# Tuning a nanobody against a DUF222 domain-containing protein

A glutamate on a loop, next to a helical stretch of alanines and leucines, is the landmark of this site. The target is a DUF222 domain-containing protein from an Actinomycetes bacterium, and the binder is a 121-residue nanobody. However reasonable they look, the structures and binding effects described here are computed, not measured.

Target sequence: MRFASSRSSRSRLVDLVAALDEDDAPAAATWRLVSEAAAKLGLPRPSYPHVRRLVIAERHRRRLRRARNEILEEAASTLAAGRVPGFDYTLGRLLDAEAALAAEEAGVSETQGALRG

Starting nanobody: QVQLQESGGGLVQAGGSLRLSCAASGRTSSIVRMGWFRQAPGTEREFVAAIYIFFDIIYYADSVKGRFTISIDKAKNTVYLQMNSLKPEDTAVYYCAAKAQIGPYQYTYYWGQGTQVTVSS

Folding the sequences together gives this model.
Amino acid sequence: MRFASSRSSRSRLVDLVAALDEDDAPAAATWRLVSEAAAKLGLPRPSYPHVRRLVIAERHRRRLRRARNEILEEAASTLAAGRVPGFDYTLGRLLDAEAALAAEEAGVSETQGALRG
Amino acid sequence: QVQLQESGGGLVQAGGSLRLSCAASGRTSSIVRMGWFRQAPGTEREFVAAIYIFFDIIYYADSVKGRFTISIDKAKNTVYLQMNSLKPEDTAVYYCAAKAQIGPYQYTYYWGQGTQVTVSS
Repeated sequence: MRFASSRSSRSRLVDLVAALDEDDAPAAATWRLVSEAAAKLGLPRPSYPHVRRLVIAERHRRRLRRARNEILEEAASTLAAGRVPGFDYTLGRLLDAEAALAAEEAGVSETQGALRG
Repeated sequence: QVQLQESGGGLVQAGGSLRLSCAASGRTSSIVRMGWFRQAPGTEREFVAAIYIFFDIIYYADSVKGRFTISIDKAKNTVYLQMNSLKPEDTAVYYCAAKAQIGPYQYTYYWGQGTQVTVSS
């Protein structure tokens, strides 16, 4: 797998945070890893405040994905037990989760800001 | 989508060495990070070492620096953990973990079954 070298610096920073951030680490640890990776790519070192905002957004997206996956697993478990899940309820929850994920992904493109030179 | 198979665990005397292996199969081109975690009875799983494959960044927990060495054979999709100067406190089940891309900006973890390492006094 390769990082998309033809994409803007804004997209590449979001890629690095998504790849390098771990839920159980402080944002400062992610900032150090992202800074080292940026150097290897010939990119300017990103500021800590910018990386911290991206970490917060990334971890929020992960929570939304986990919540969506729980809804899907709940529905699958209900069907395996021979019951019919409440279709309108389950669909509504899933649509809300997908809308929240789409909003976070759109905001990610806008919140990438310029890398500090 | 990614399967991990650990090997190389066992019983060793303090001061000894072991080499763990973890072979990845399936959609291995999606893997961005491979590494090792460990868990002793009654404790939380703790990070040991990892390699970020694309960047060749290697990262160790402070407790193992200088004693453990992580390496990778990219052609075999296999990561190794060389453990030297083993201490009784290194006794744990060692788990291989792989972080893989499953979509744009989307990553997940795959875990091996674990291999027991026991270091006797």

Numbering runs sequentially along each chain, without an antibody scheme. Each candidate is built from and compared with the reference, meaning the best design so far. Changes are always in the binder.

## 1. S to R at position 29, F to Y at position 55

Together, these changes are predicted to be deleterious. Binder S29, in CDR1, has no consistent contact with the target. F55, in CDR2, sits against target F3, L16, A37 and L41 and hydrogen-bonds to K40 through backbone. A hydroxyl may be unwelcome in that greasy patch, but the candidate has no reliable pose, and the new arginine could also be responsible.

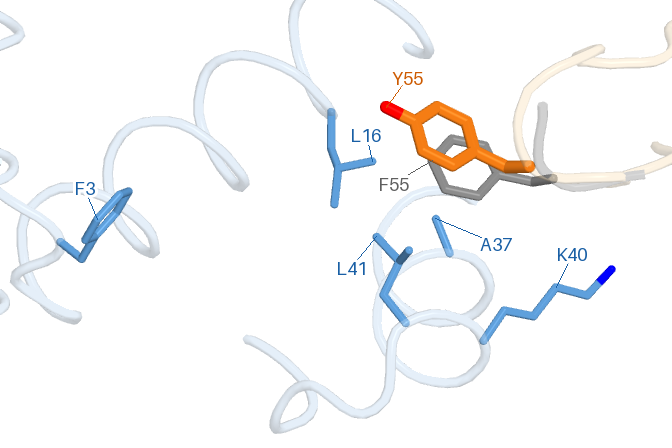
F to Y at position 55 with target F3, L16, A37, K40 and L41; in close-ups the old side chain is gray, the new one orange and the target's residues blue. Here and below, any dashes link polar atoms that lie close in one sampled model; the text counts only contacts that most of the models share.

## 2. S to D at position 29, Y to D at position 107

The result is a large predicted loss, with no dependable binding geometry. Binder Y107, in CDR3, normally covers target A18 and A19. Aspartate offers these alanines little nonpolar surface and is costly to strip of water. That makes position 107 the likelier culprit, although the two changes are not separated.

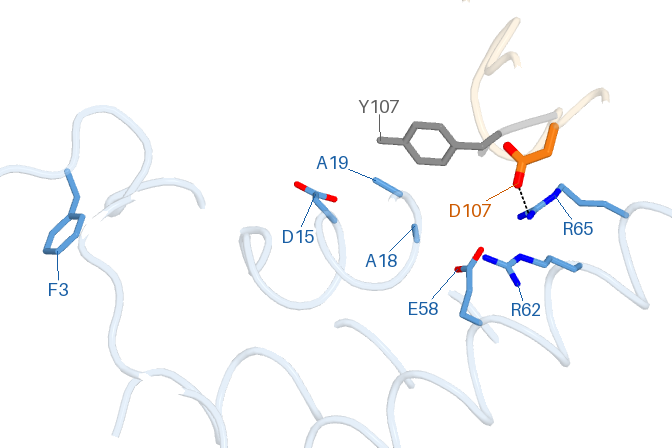
Y to D at position 107, with target F3, D15, A18, A19, E58, R62 and R65.

## 3. Y to H at position 105

This change is predicted to stabilize the complex. The CDR3 tyrosine hydrogen-bonds to target R7 and rests on V14, D15 and A18. Histidine keeps the packing on D15 and A18 and moves the hydrogen bond to D15, while binder V32 loses contact with target M1. A compact ring that can donate to the neighboring carboxylate may simply suit this spot better. H105 is carried into the new reference.

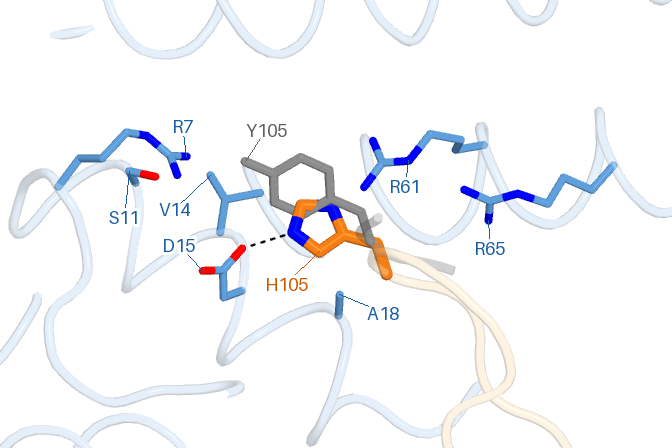
Y to H at position 105, with target R7, S11, V14, D15, A18, R61 and R65.

## 4. V to Q at position 32

The change is predicted to be strongly deleterious. In the reference, this CDR1 valine only grazes target R2, and the glutamine version cannot be placed with confidence. So slight a contact does not explain the loss. Perhaps the small, branched side chain helps shape the binding loops.

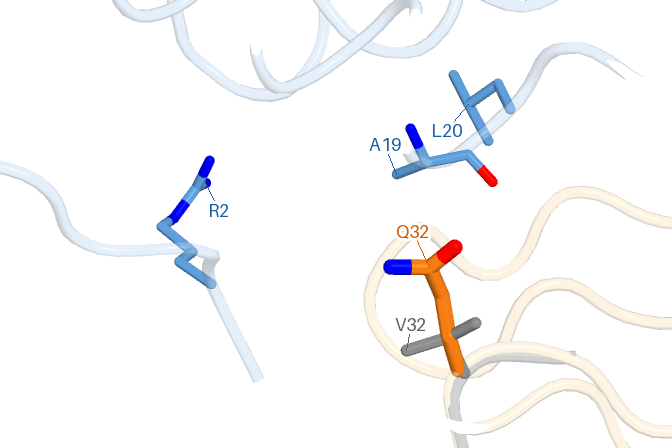
V to Q at position 32, with target R2, A19 and L20.

## 5. Q to D at position 106, Y to K at position 109

This CDR3 pair is predicted to destabilize the complex. Binder D106 keeps the glutamine's packing on target R65 and adds a salt bridge to it. K109 replaces the tyrosine's hydrogen bond to target E22 with another salt bridge.

The charges match, so the contacts alone do not account for the loss. Exposed salt bridges often barely repay the cost of displacing water, and K109 may crowd binder R33 and K99, which already pair with E22. Neither change can be blamed individually.

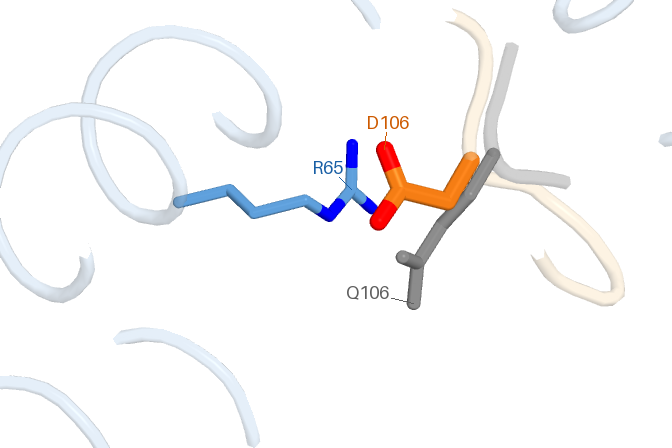
Q to D at position 106, with target R65.

## 6. Y to F at position 109

Here the predicted loss is large, and no trustworthy pose emerges. Phenylalanine keeps the ring but lacks the hydroxyl that bonds to target E22. Since nothing else changes, that hydroxyl appears important, probably as a neutral donor to a carboxylate already flanked by positive charges.

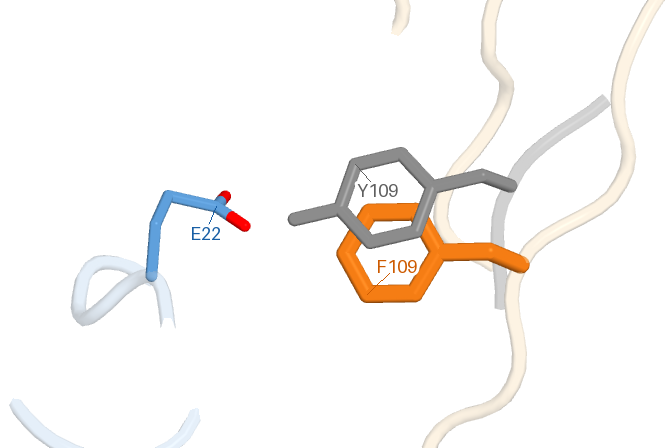
Y to F at position 109, with target E22.

## 7. P to Y at position 104

This candidate shows a predicted gain. The CDR3 proline only brushes target R65, and the tyrosine is similarly marginal against R7 and D15. Next door, however, binder H105 now packs against target V14. The benefit may be indirect: removing proline's backbone constraint could let the loop settle more closely on the helix. Y104 joins H105 in the reference.

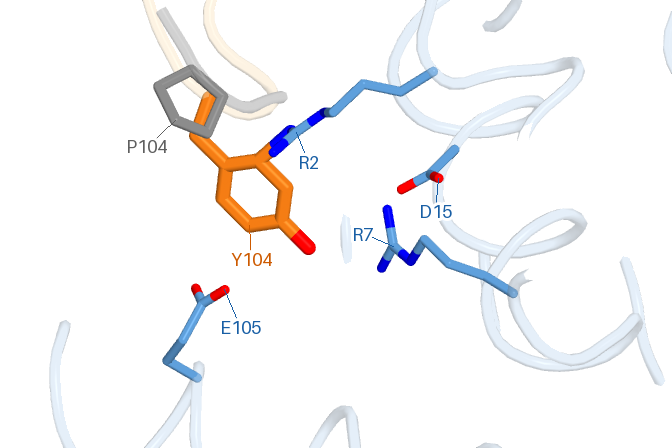
P to Y at position 104, with target R2, R7, D15 and E105.

## 8. Q to E at position 106

The change is predicted to be neutral. Glutamate still lies against target R65 and forms a salt bridge with R68, while binder H105 picks up a backbone hydrogen bond with R65. As with aspartate earlier, an extra ion pair brings no evident advantage, perhaps because water competes well for these arginines. The reference keeps Q106.

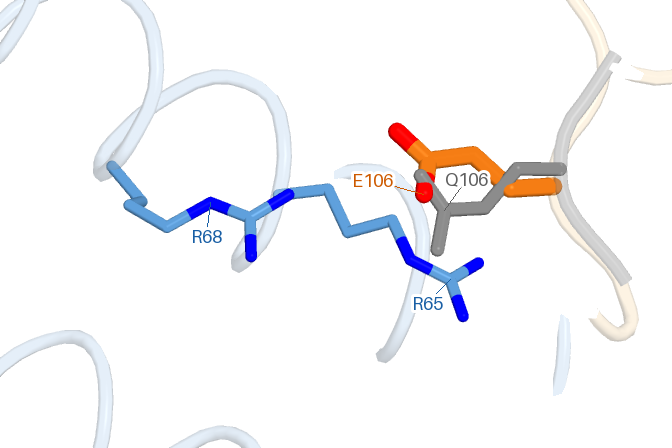
Q to E at position 106, with target R65 and R68.

## 9. Y to H at position 107

Histidine here is predicted to destabilize the complex severely. The tyrosine's contact with target A18 and A19 gives way to an uncertain pose. Alanines present only methyl groups, so a smaller, more polar ring probably covers them poorly and finds no side chain there to hydrogen-bond with.

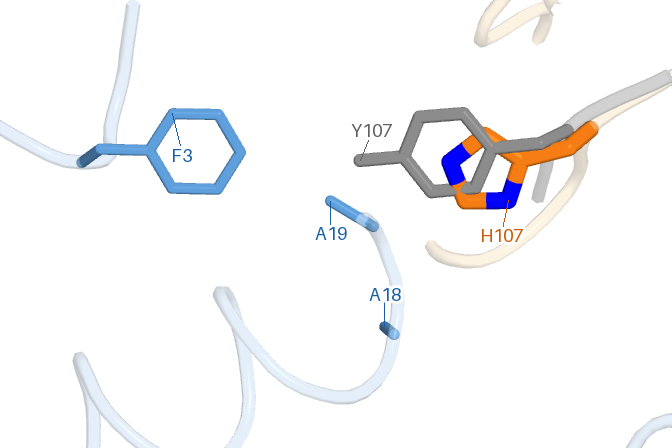
Y to H at position 107, with the variant overlaid on the earlier design's pose and target F3, A18 and A19 drawn.

## 10. R to K at position 33, Y to I at position 52

The combination is predicted to be beneficial. In CDR1, lysine preserves the salt bridge to target E22, though not the arginine's packing against it. In CDR2, isoleucine touches target L20 and L33 just as tyrosine does, while binder F55 loses a contact with L20.

No new partner explains the gain. An aliphatic side chain may fit the leucines more snugly, or lysine may sit more easily beside E22, but the credit belongs to the pair. Both changes enter the reference.

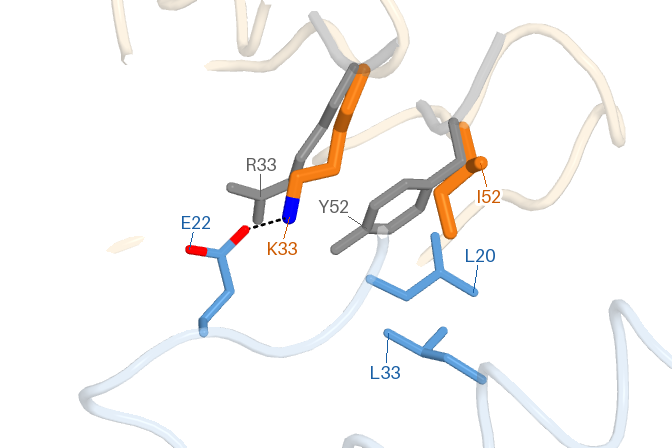
Y to I at position 52 and R to K at position 33, with target L20, E22 and L33.

## 11. H to Y at position 105, Y to D at position 107

These changes bring a large predicted loss and leave the binding mode unresolved. The first removes the histidine that bonds to target D15, undoing an earlier gain. The second again puts a carboxylate where tyrosine covers target A18 and A19. Both may contribute, although the starting design has a defined pose with Y105, which points toward D107.

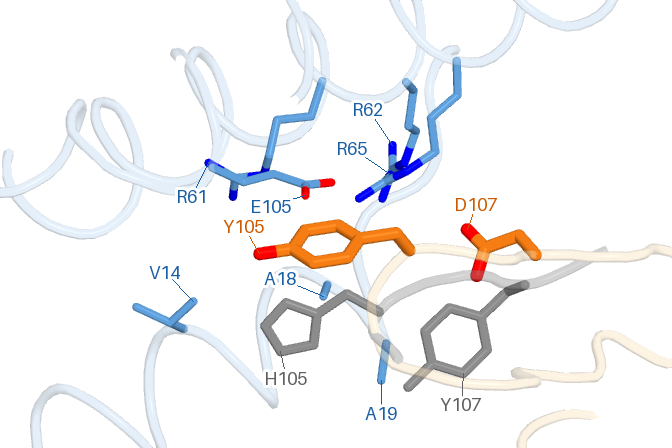
H to Y at position 105 and Y to D at position 107, overlaid on the earlier design's pose, with target V14, A18, A19, R61, R62, R65 and E105.

## 12. I to T at position 57, Y to L at position 107

This pair is predicted to be highly deleterious, again without a convincing pose. Binder I57, in CDR2, lies along target E36, A37 and K40, and threonine offers less nonpolar surface there. Leucine at 107 is hydrophobic but lacks tyrosine's flat face and reach. Hydrophobicity alone may not suffice over target A18 and A19, though the threonine confounds that reading.

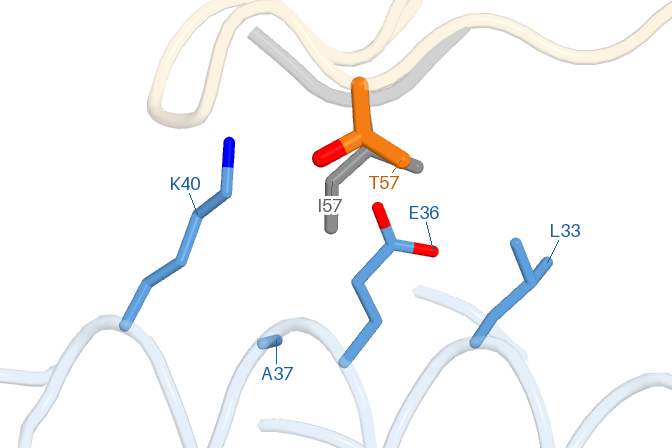
I to T at position 57, overlaid on the earlier design's pose, with target L33, E36, A37 and K40.

## 13. I to V at position 57, Y to K at position 59

The two CDR2 changes give a predicted loss. Valine still touches target E36 but no longer reaches A37 or K40. Lysine keeps the tyrosine's contact with target L33 and adds a salt bridge to E36. One reading is that the ion pair fails to compensate for thinner packing, whether from the shorter side chain at 57 or the missing ring at 59.

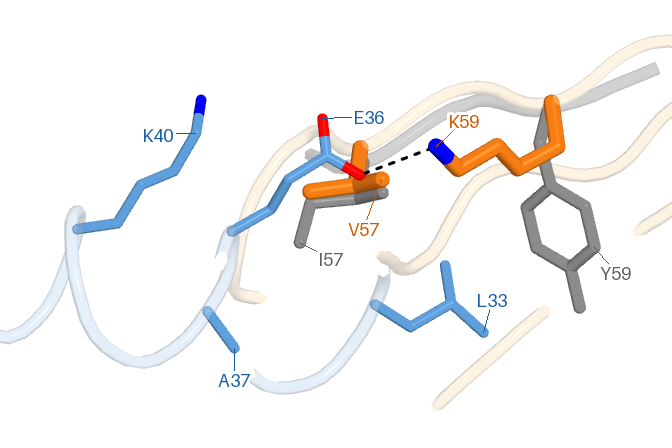
I to V at position 57 and Y to K at position 59, with target L33, E36, A37 and K40.

## 14. Y to Q at position 107

Glutamine is predicted to destabilize the complex greatly, and its placement is unreliable. A flexible amide is probably a poor substitute for a broad ring over target A18 and A19. Like histidine, it is tested alone, so the sensitivity can be assigned to this position.

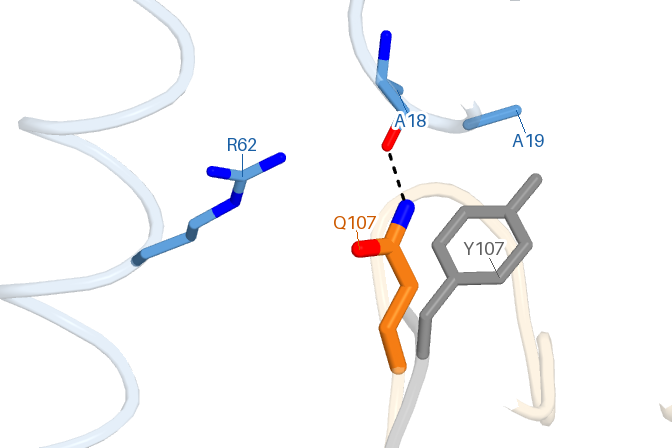
Y to Q at position 107, with target A18, A19 and R62.

## 15. H to R at position 105

Arginine is predicted to be neutral. It retains packing on target V14 and A18, turns the hydrogen bond with D15 into a salt bridge, and bonds to both the side chain and backbone of S11. Meanwhile, binder K99 comes close to the like-charged target R62, which may offset those additions. Histidine and arginine both engage D15, plausibly the feature that matters. H105 stays.

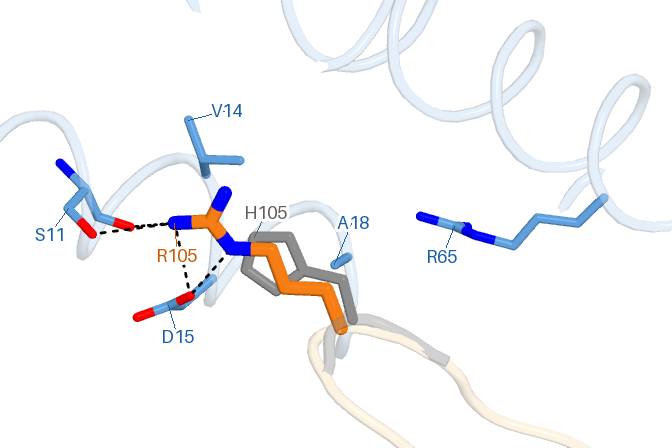
H to R at position 105, with target S11, V14, D15, A18 and R65.

## 16. F to M at position 54

This change is predicted to be neutral as well. In the reference, the CDR2 phenylalanine only skims target M1, F3 and L41, and methionine makes no lasting contact. There seems to be little to lose at this edge of the hydrophobic patch. F54 is retained.

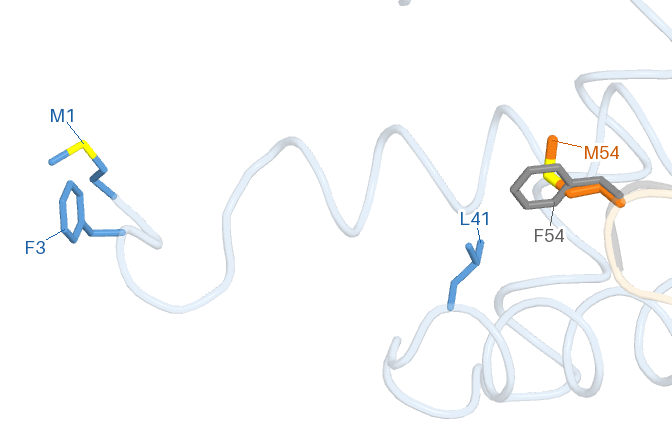
F to M at position 54, with target M1, F3 and L41.

## The best design and what the target wants

The best design is candidate 10, which carries R to K at position 33, Y to I at position 52, P to Y at position 104 and Y to H at position 105. It shows a large predicted gain over the start, with moderate confidence in the modelled interface.

Final nanobody: QVQLQESGGGLVQAGGSLRLSCAASGRTSSIVKMGWFRQAPGTEREFVAAIIIFFDIIYYADSVKGRFTISIDKAKNTVYLQMNSLKPEDTAVYYCAAKAQIGYHQYTYYWGQGTQVTVSS

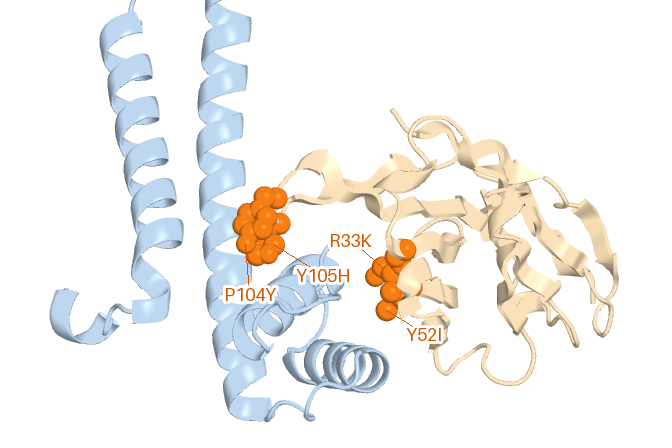
The whole final complex, with the target pale blue, the binder pale orange and the side chains that differ from the start as orange spheres.

The predictions favor broad hydrophobic coverage from CDR2: binder F55 against target F3, L16, A37, K40 and L41, I52 against L20 and L33, I57 along E36, A37 and K40, and Y59 on L33. Support for these individual choices comes from contacts and paired changes. The case is firmer for binder Y107 over target A18 and A19, where every replacement tried accompanies a large predicted loss.

Among polar contacts, the predictions favor surrounding target E22 with binder K33, K99 and the hydroxyl of Y109, with K99 also bonding to the backbone of target A19 and D21. Binder position 105 does best with histidine or arginine facing target D15, and tyrosine is preferred to proline at 104. Positions 54 and 106 tolerate conservative swaps.

The predictions argue against smaller or more polar residues at binder position 107, removing the hydroxyl at 109, and glutamine in place of V32. They also give no reason to trade away packing for extra salt bridges.